# Mutating a helical minibinder against a Bacillales transposase

An exposed helix offers a binder no deep pocket. At this site on a transposase from Bacillales, leucines, isoleucines and a tyrosine lie among glutamates, lysines and glutamines, so a partner must cover a narrow hydrophobic strip while accommodating the polar groups along its edges. Nothing was assayed, and all structures and effects on binding described here are computed predictions.

Target sequence: MEFIKKGRKRILSFEQKCTIVKEVLEENRPKTDIATEHQIHVNSITNWIRIYKEKGVEGLRPFVKTPKVPRDQLRDELKRLQEIEKKYNEQLTEIEILKKFQAFLKEKENKRHTKR

Starting binder: SSVELARELRKEMRKLKRSLKRLMRVMNKHPVSPEDMSKFLEKLLKEHKKFRKLMKKFRKNPSKKSLKKVKKQIEKSMKITEDFIKEIEKENQ

Backbone model:
Amino acid sequence: MEFIKKGRKRILSFEQKCTIVKEVLEENRPKTDIATEHQIHVNSITNWIRIYKEKGVEGLRPFVKTPKVPRDQLRDELKRLQEIEKKYNEQLTEIEILKKFQAFLKEKENKRHTKR
Amino acid sequence: SSVELARELRKEMRKLKRSLKRLMRVMNKHPVSPEDMSKFLEKLLKEHKKFRKLMKKFRKNPSKKSLKKVKKQIEKSMKITEDFIKEIEKENQ
């Protein structure tokens, strides 16, 4: 029984992207038909057309994976580090809000005692 | 390499994040006095300020020395969190 992954976008080649852009712009094929045929999201086609209009065919060329320069690899890793730091900061903020709420409830309890 | 140092630090950050998530689960199960919470947060936020400064320095210039300093701060924060978890669990046996 074959496992089918749902929700993953299909990666198309440079040549396929160029063909799709031409089908839309030169042959007036509906983007929706093309998206269904290639099992991709219509927004991907819209994005490729925008890139083509701005940068031409070279904008659609996949990033050539030369070996990553060590500085580029470090930048990527530091970005991942920053992302997990951000999530930790969000957790601290959530707990700090809980502290303020608990203090508010205690203040209301003390007020009732002192009113008599 | 600097990449490997950053990866090691990210592993330590994952441990820290998990310890705080565990505390949040414990606080959902057990009442915690505002006084105890205030003391805990004061300690943790003080170490967090130091952590943020050292993390900024590490990102500017990743090195074994800067990694050691950030890692020490992470360990302090984890200890404060774990000690608080233990106190909560002990008081609510």

The 93-residue binder laid two helices along the site. Its first ran from the target's L74 past Y88 to I95, and its second returned from K106 towards L81. Below, residues numbered under 70 belong to the binder and higher ones to the target. Each trial was built on and compared with the current lead, initially the starting design.

## Trial 1: L16→N/L41→I

This pair was predicted to diminish binding and was dropped. L16 in helix 1 had rested against the target's Y88, and L41 in helix 2 against I95, E96 and K99. The variant could not be placed reliably. A polar amide may cover an aromatic ring poorly, and β-branched isoleucine is less comfortable in a helix than leucine, so either could have contributed.

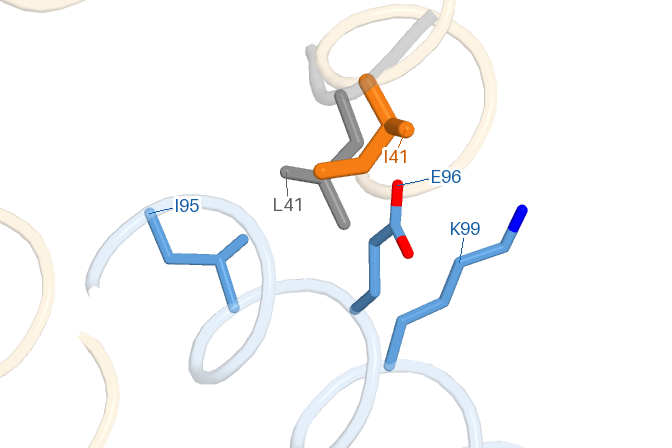
L41→I beside the target's I95, E96 and K99, with the old side chain gray, the new one orange and target residues blue. The close-ups each come from a single predicted structure, whose polar contacts are dashed; some don't hold up in repeat predictions, and the text doesn't count them.

## Trial 2: L20→N

L20→N was predicted to boost binding and became the current lead. In helix 1, leucine had touched the target's Y88, Q91, L92 and I95. Asparagine gave up L92 but hydrogen-bonded to Q91. The binder's M24 and M27 also reached L98 and R10 reached I84, while M13 left E85. Reduced bulk may have let the helix settle differently, perhaps helped by the new bond.

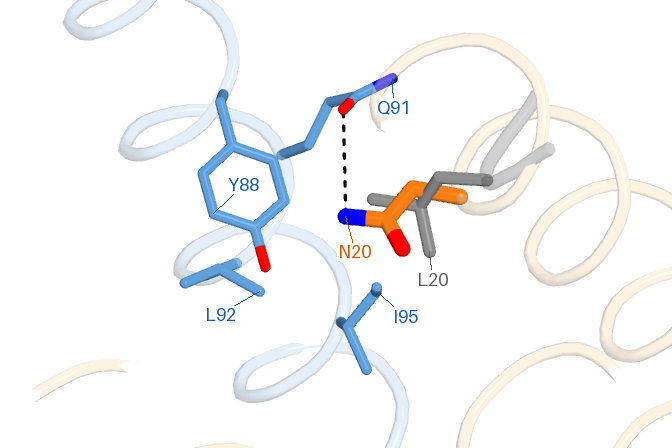
L20→N with the target's Y88, Q91, L92 and I95.

## Trial 3: S2→N/R59→E

Predicted binding fell sharply with S2→N/R59→E, which was discarded. S2, at the start of helix 1, had touched the target's L74, and R59 in helix 2 had formed a salt bridge with E85. No dependable complex emerged. Glutamate facing glutamate suggests repulsion, although the effect of N2 could not be separated.

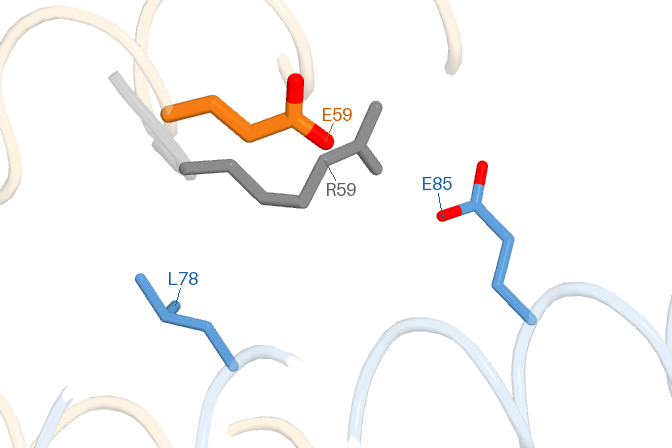
R59→E near the target's L78 and E85, with the variant laid onto the earlier design's pose.

## Trial 4: M55→L

M55→L was predicted to diminish binding, so methionine stayed. From helix 2 it had spanned the target's L81 and E85, whereas leucine touched only E85. Elsewhere, the binder's M13 traded Y88 for E85, F51 lost E85 and R59 gained L78. The longer, more flexible methionine probably reached hydrophobic surface that leucine could not.

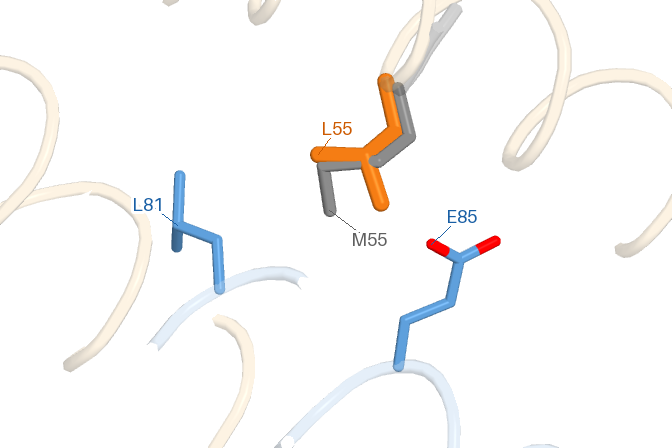
M55→L with the target's L81 and E85.

## Trial 5: R7→N/R59→N

These asparagines were predicted to diminish binding greatly and were rejected. R7 in helix 1 had paired with the target's E77, and R59 with E85. The variant's position was uncertain, but short, neutral side chains cannot sustain salt bridges, and removing both plausibly loosened this end of the interface.

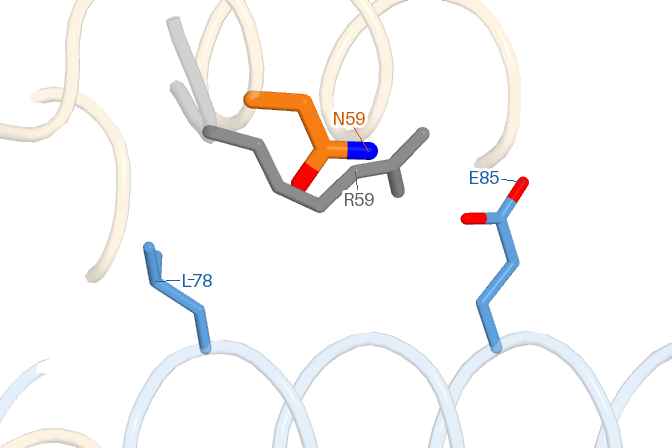
R59→N with the target's L78 and E85.

## Trial 6: R10→Y/M24→F

A large predicted loss of binding ruled out R10→Y/M24→F. In helix 1, R10 had formed a salt bridge with the target's E77 and lain along L81, I84 and the like-charged R80, while M24 met Q91, I95 and L98. No trustworthy arrangement was found. Lost charge or the rigidity of either ring could have been responsible.

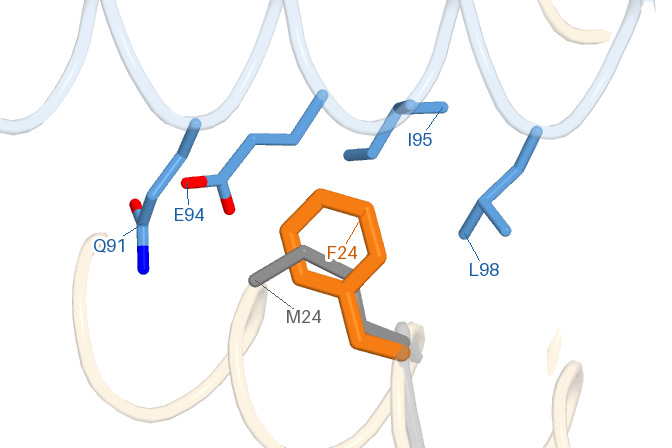
M24→F near the target's Q91, E94, I95 and L98, with the variant overlaid on the earlier design's pose.

## Trial 7: S2→L/F40→Y

S2→L/F40→Y was also predicted to diminish binding severely and was set aside. S2 had adjoined the target's L74, while F40 in helix 2 only grazed I95. These contacts did not explain why the complex became uncertain. Serine often stabilizes the start of a helix, and a buried hydroxyl can be costly, so the binder's own fold may have suffered.

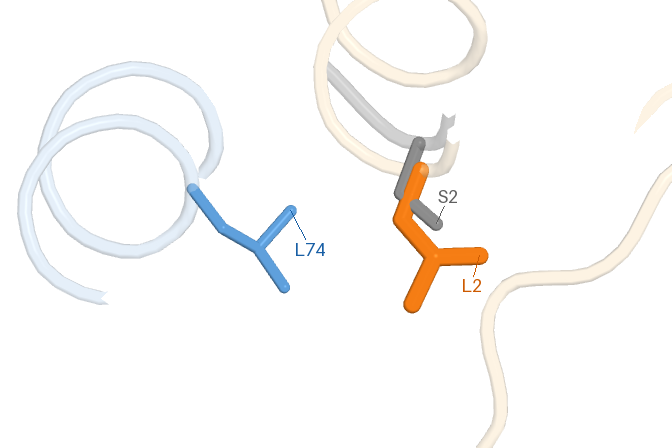
S2→L beside the target's L74.

## Trial 8: A6→K/S38→T

The lead was kept after A6→K/S38→T sharply diminished predicted binding. A6 in helix 1 had brushed the target's E77, L78 and L81, and S38 in helix 2 had brushed K99. The variant found no reliable placement. Lysine may have been too long for the space alanine occupied, though threonine's branching could also have mattered.

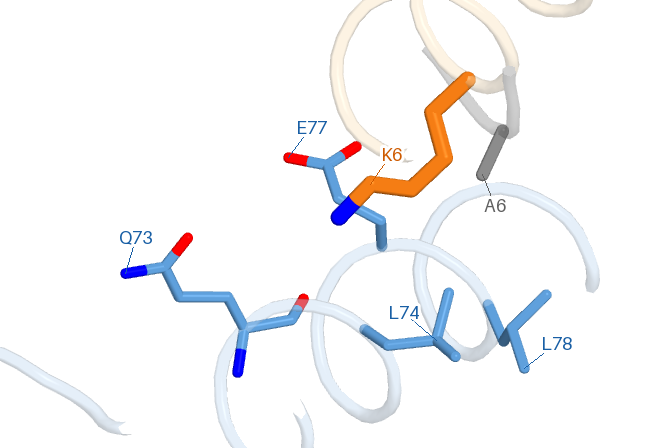
A6→K near the target's Q73, L74, E77 and L78, with the variant superposed on the earlier design's pose.

## Trial 9: L44→F/R59→H

These helix 2 mutations left predicted binding about level and were not adopted. F44 added the target's Y88 to leucine's contact with L92. H59 replaced the E85 salt bridge with a hydrogen bond and touched L78, L81 and Q82. Losses, including the hydrogen bond from the binder's H48 to N89, may have offset these gains. In this combination, the salt bridge was dispensable.

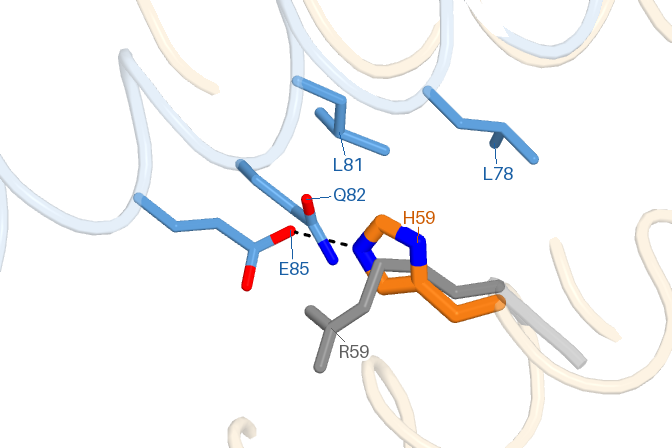
R59→H with the target's L78, L81, Q82 and E85.

## Trial 10: S2→K/R10→K

S2→K/R10→K was predicted to diminish binding greatly and went no further. The contacts of S2 with the target's L74, and of R10 with E77, R80, L81 and I84, gave way to an unresolved interface. Lysine preserves arginine's charge but not its broad hydrogen-bonding head. However, every variant replacing S2 had fared badly, so K10 could not be singled out.

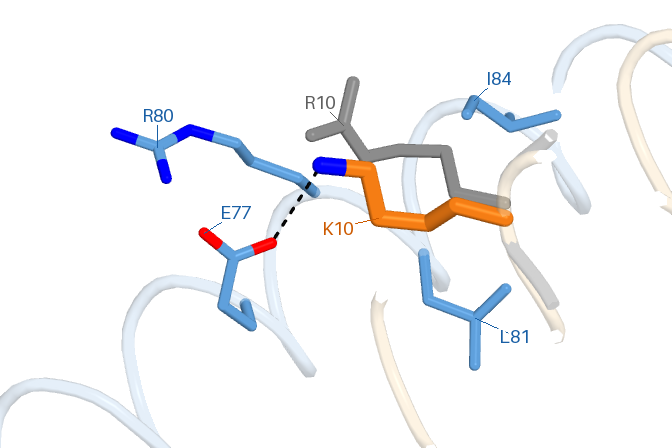
R10→K with the target's E77, R80, L81 and I84.

## Trial 11: L9→F/F51→V

Binding was predicted to drop steeply with L9→F/F51→V, and neither was kept. L9 in helix 1 had covered the target's L81, and F51 in helix 2 had met E85 and Y88. No convincing complex formed in the model. Enlarging one side chain and shrinking the other may have caused crowding or left a gap, despite preserving hydrophobicity.

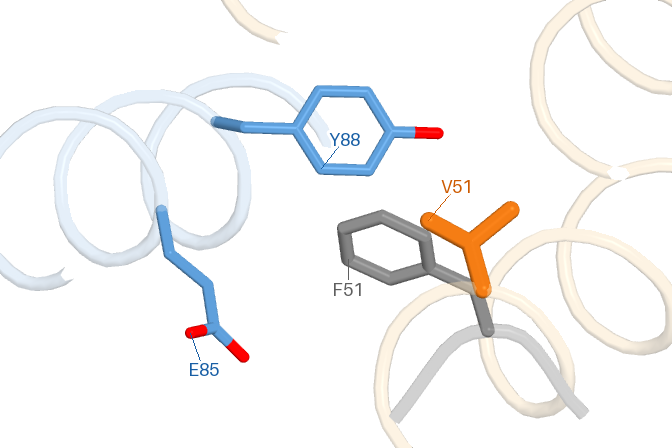
F51→V near the target's E85 and Y88, with the variant laid onto the earlier design's pose.

## Trial 12: L16→Y/L41→Q

This pair was predicted to diminish binding markedly and was discarded. In the current lead, L16 touched the target's Y88, and L41 touched E96 and K99. The variant's placement was unreliable. As in trial 1, both leucines changed together, so the loss might reflect a poor fit against Y88, weaker packing at position 41, or both.

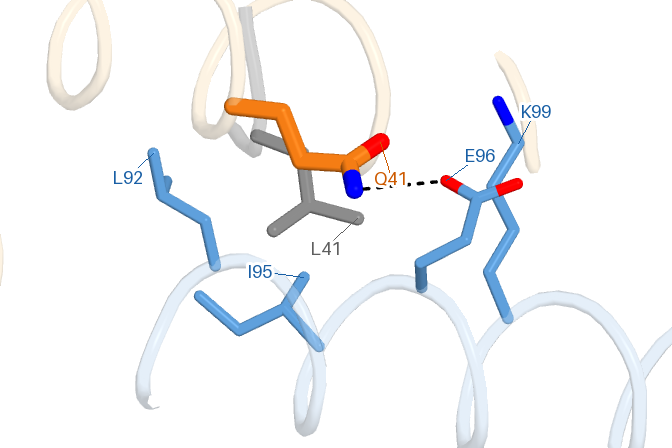
L41→Q with the target's L92, I95, E96 and K99.

## Trial 13: F51→Y/R59→K

Though chemically conservative, F51→Y/R59→K greatly diminished predicted binding and was rejected. F51 had lain against the target's E85 and Y88, and R59 had paired with E85. With the new interface uncertain, the cause remained open. The added hydroxyl may have fitted poorly beside E85, or lysine may have engaged it less effectively.

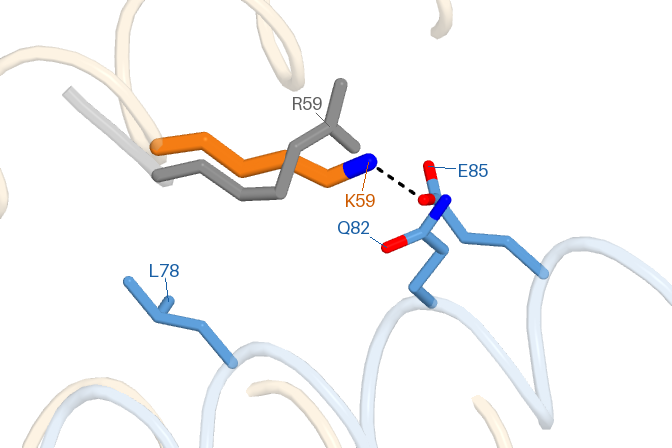
R59→K with the target's L78, Q82 and E85.

## Trial 14: K17→L/M24→A

Predicted binding was essentially unchanged by K17→L/M24→A, so the lead stood. In helix 1, L17 preserved lysine's contacts with the target's I84, K87 and Y88, and with Q91, including a backbone hydrogen bond. A24 lost methionine's hold on Q91, I95 and L98. The binder's M37 gained I95 while N20 lost Y88 and I95. The mutations may have been individually neutral or may have cancelled.

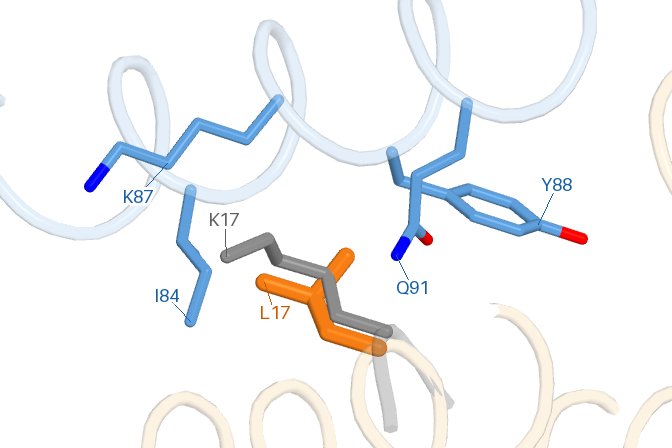
K17→L with the target's I84, K87, Y88 and Q91.

## Trial 15: N28→K

N28→K made no clear difference to predicted binding and was not retained. Late in helix 1, asparagine had only skimmed the target's L98, and lysine made no lasting contact, consistent with a peripheral position.

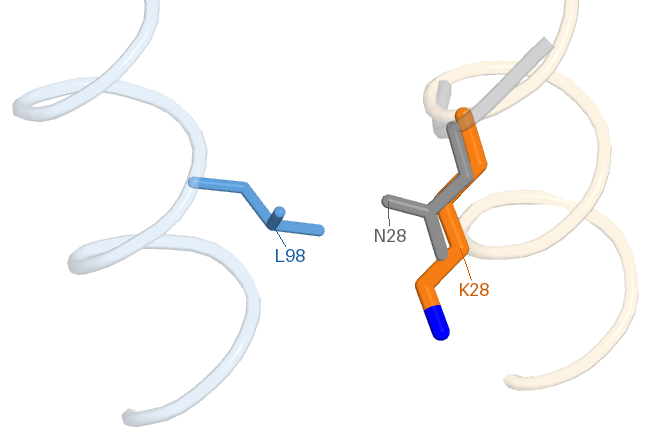
N28→K near the target's L98.

## Trial 16: E12→A

E12→A was predicted to diminish binding drastically and was dropped. E12 in helix 1 had no persistent target contact, yet the variant could not be positioned reliably. Interface contacts did not explain this. The glutamate may have stabilized the lysine- and arginine-rich binder internally.

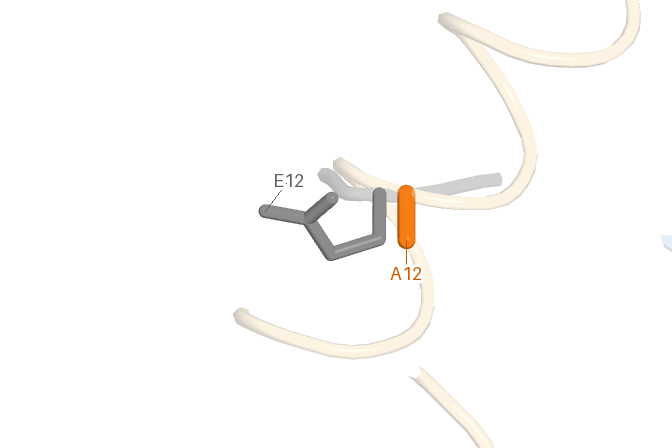
E12→A, with the variant laid onto the earlier design's pose and no target residue close enough to draw.

## Trial 17: N20→A/L41→Y

N20→A/L41→Y was predicted to boost binding and became the current lead. A20 stayed against the target's Y88 and Q91 but lost I95 and the hydrogen bond to Q91. Y41 kept leucine's contacts with E96 and K99, added I95 and hydrogen-bonded to the L92 backbone. The binder's L23 gained I95 and M13 regained E85, while F51 left Y88.

Tyrosine's hydrophobic ring and polar tip plausibly suited this mixed surface, though neither mutation was isolated. Small size, shared by asparagine and alanine, now seemed a better account of position 20 than hydrogen bonding.

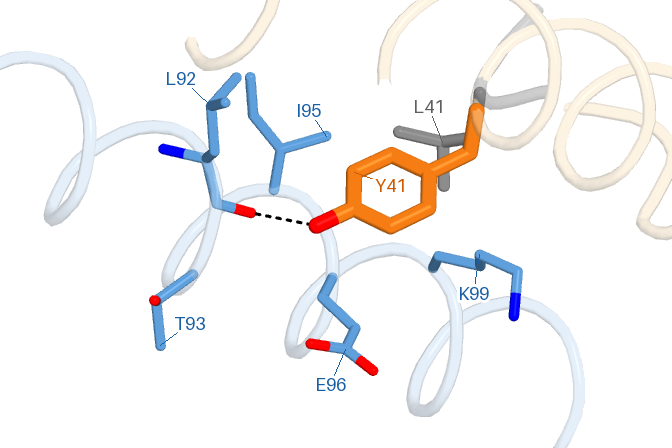
L41→Y with the target's L92, T93, I95, E96 and K99.

## Trial 18: R14→K

Binding was predicted to hold steady with R14→K, which was not carried forward. Both side chains reached the target's I84 from helix 1, and the binder's R59 gained L78. This contact probably relied on the aliphatic stem that arginine and lysine share.

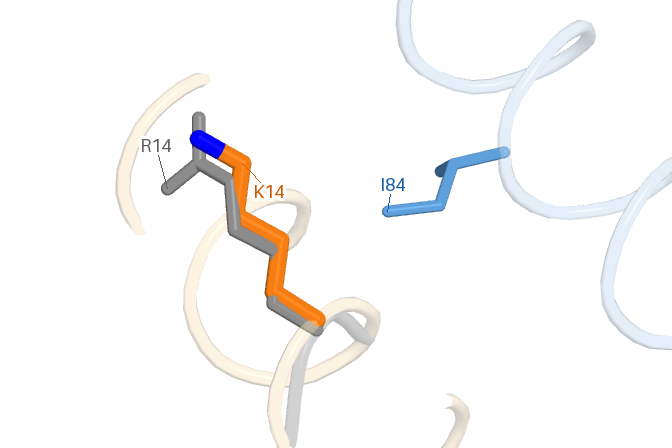
R14→K beside the target's I84.

## Trial 19: K17→L/N28→K

Together, these mutations were predicted to boost binding, giving a new lead. L17 kept the target's K87 and Y88 but relinquished I84 and Q91, including the backbone hydrogen bond. K28, like asparagine, merely grazed L98. The binder's K21 gained Q91 and M27 gained I95, while R10 lost I84, M24 lost Q91 and L44 lost L92.

The contacts did not clearly explain the gain. Leucine may have removed repulsion with K87, and lysine favors helices more than asparagine does. Both mutations had appeared in neutral trials on the previous lead, so their value may depend on context.

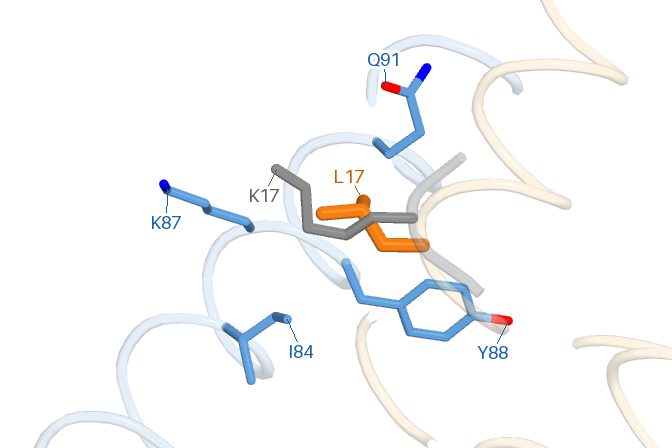
K17→L with the target's I84, K87, Y88 and Q91.

## The resulting design

The best design came from trial 19 and differed from the start by K17→L/L20→A/N28→K/L41→Y. It was predicted to bind far better than the starting binder, with a confidently modelled interface.

Final binder: SSVELARELRKEMRKLLRSAKRLMRVMKKHPVSPEDMSKFYEKLLKEHKKFRKLMKKFRKNPSKKSLKKVKKQIEKSMKITEDFIKEIEKENQ

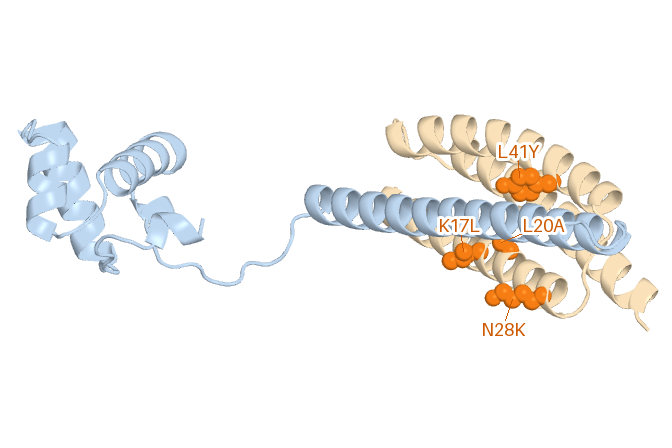
The final complex, with the target pale blue, the binder pale orange and side chains that differ from the start as orange spheres.

## What this target wants from a binder

The predictions favor continuous hydrophobic cover along the target helix. The binder's L9, M55 and F58 met the target's L81, with methionine preferred to leucine at position 55. M13, L16 and L17 surrounded Y88, and L23, M24 and M27 covered I95. The best combination placed a small residue at binder position 20, facing Y88 and Q91, and tyrosine at position 41, reaching the L92 backbone.

Along the polar edges, the predictions favor arginines at binder positions 7 and 10 for the target's E77, and a partner for E85 at position 59, either arginine or, alongside F44, histidine. H48 supplied a hydrogen bond to N89. Binder positions 14 and 28 accepted lysine.

The clearest mutations to avoid are M55→L and E12→A, the latter despite lying outside the contact surface. Replacing the binder's S2, L16 or F51, enlarging A6 or L9, and removing the arginines facing E77 also accompanied predicted losses, but those warnings came from paired mutations and remain less certain for any single position.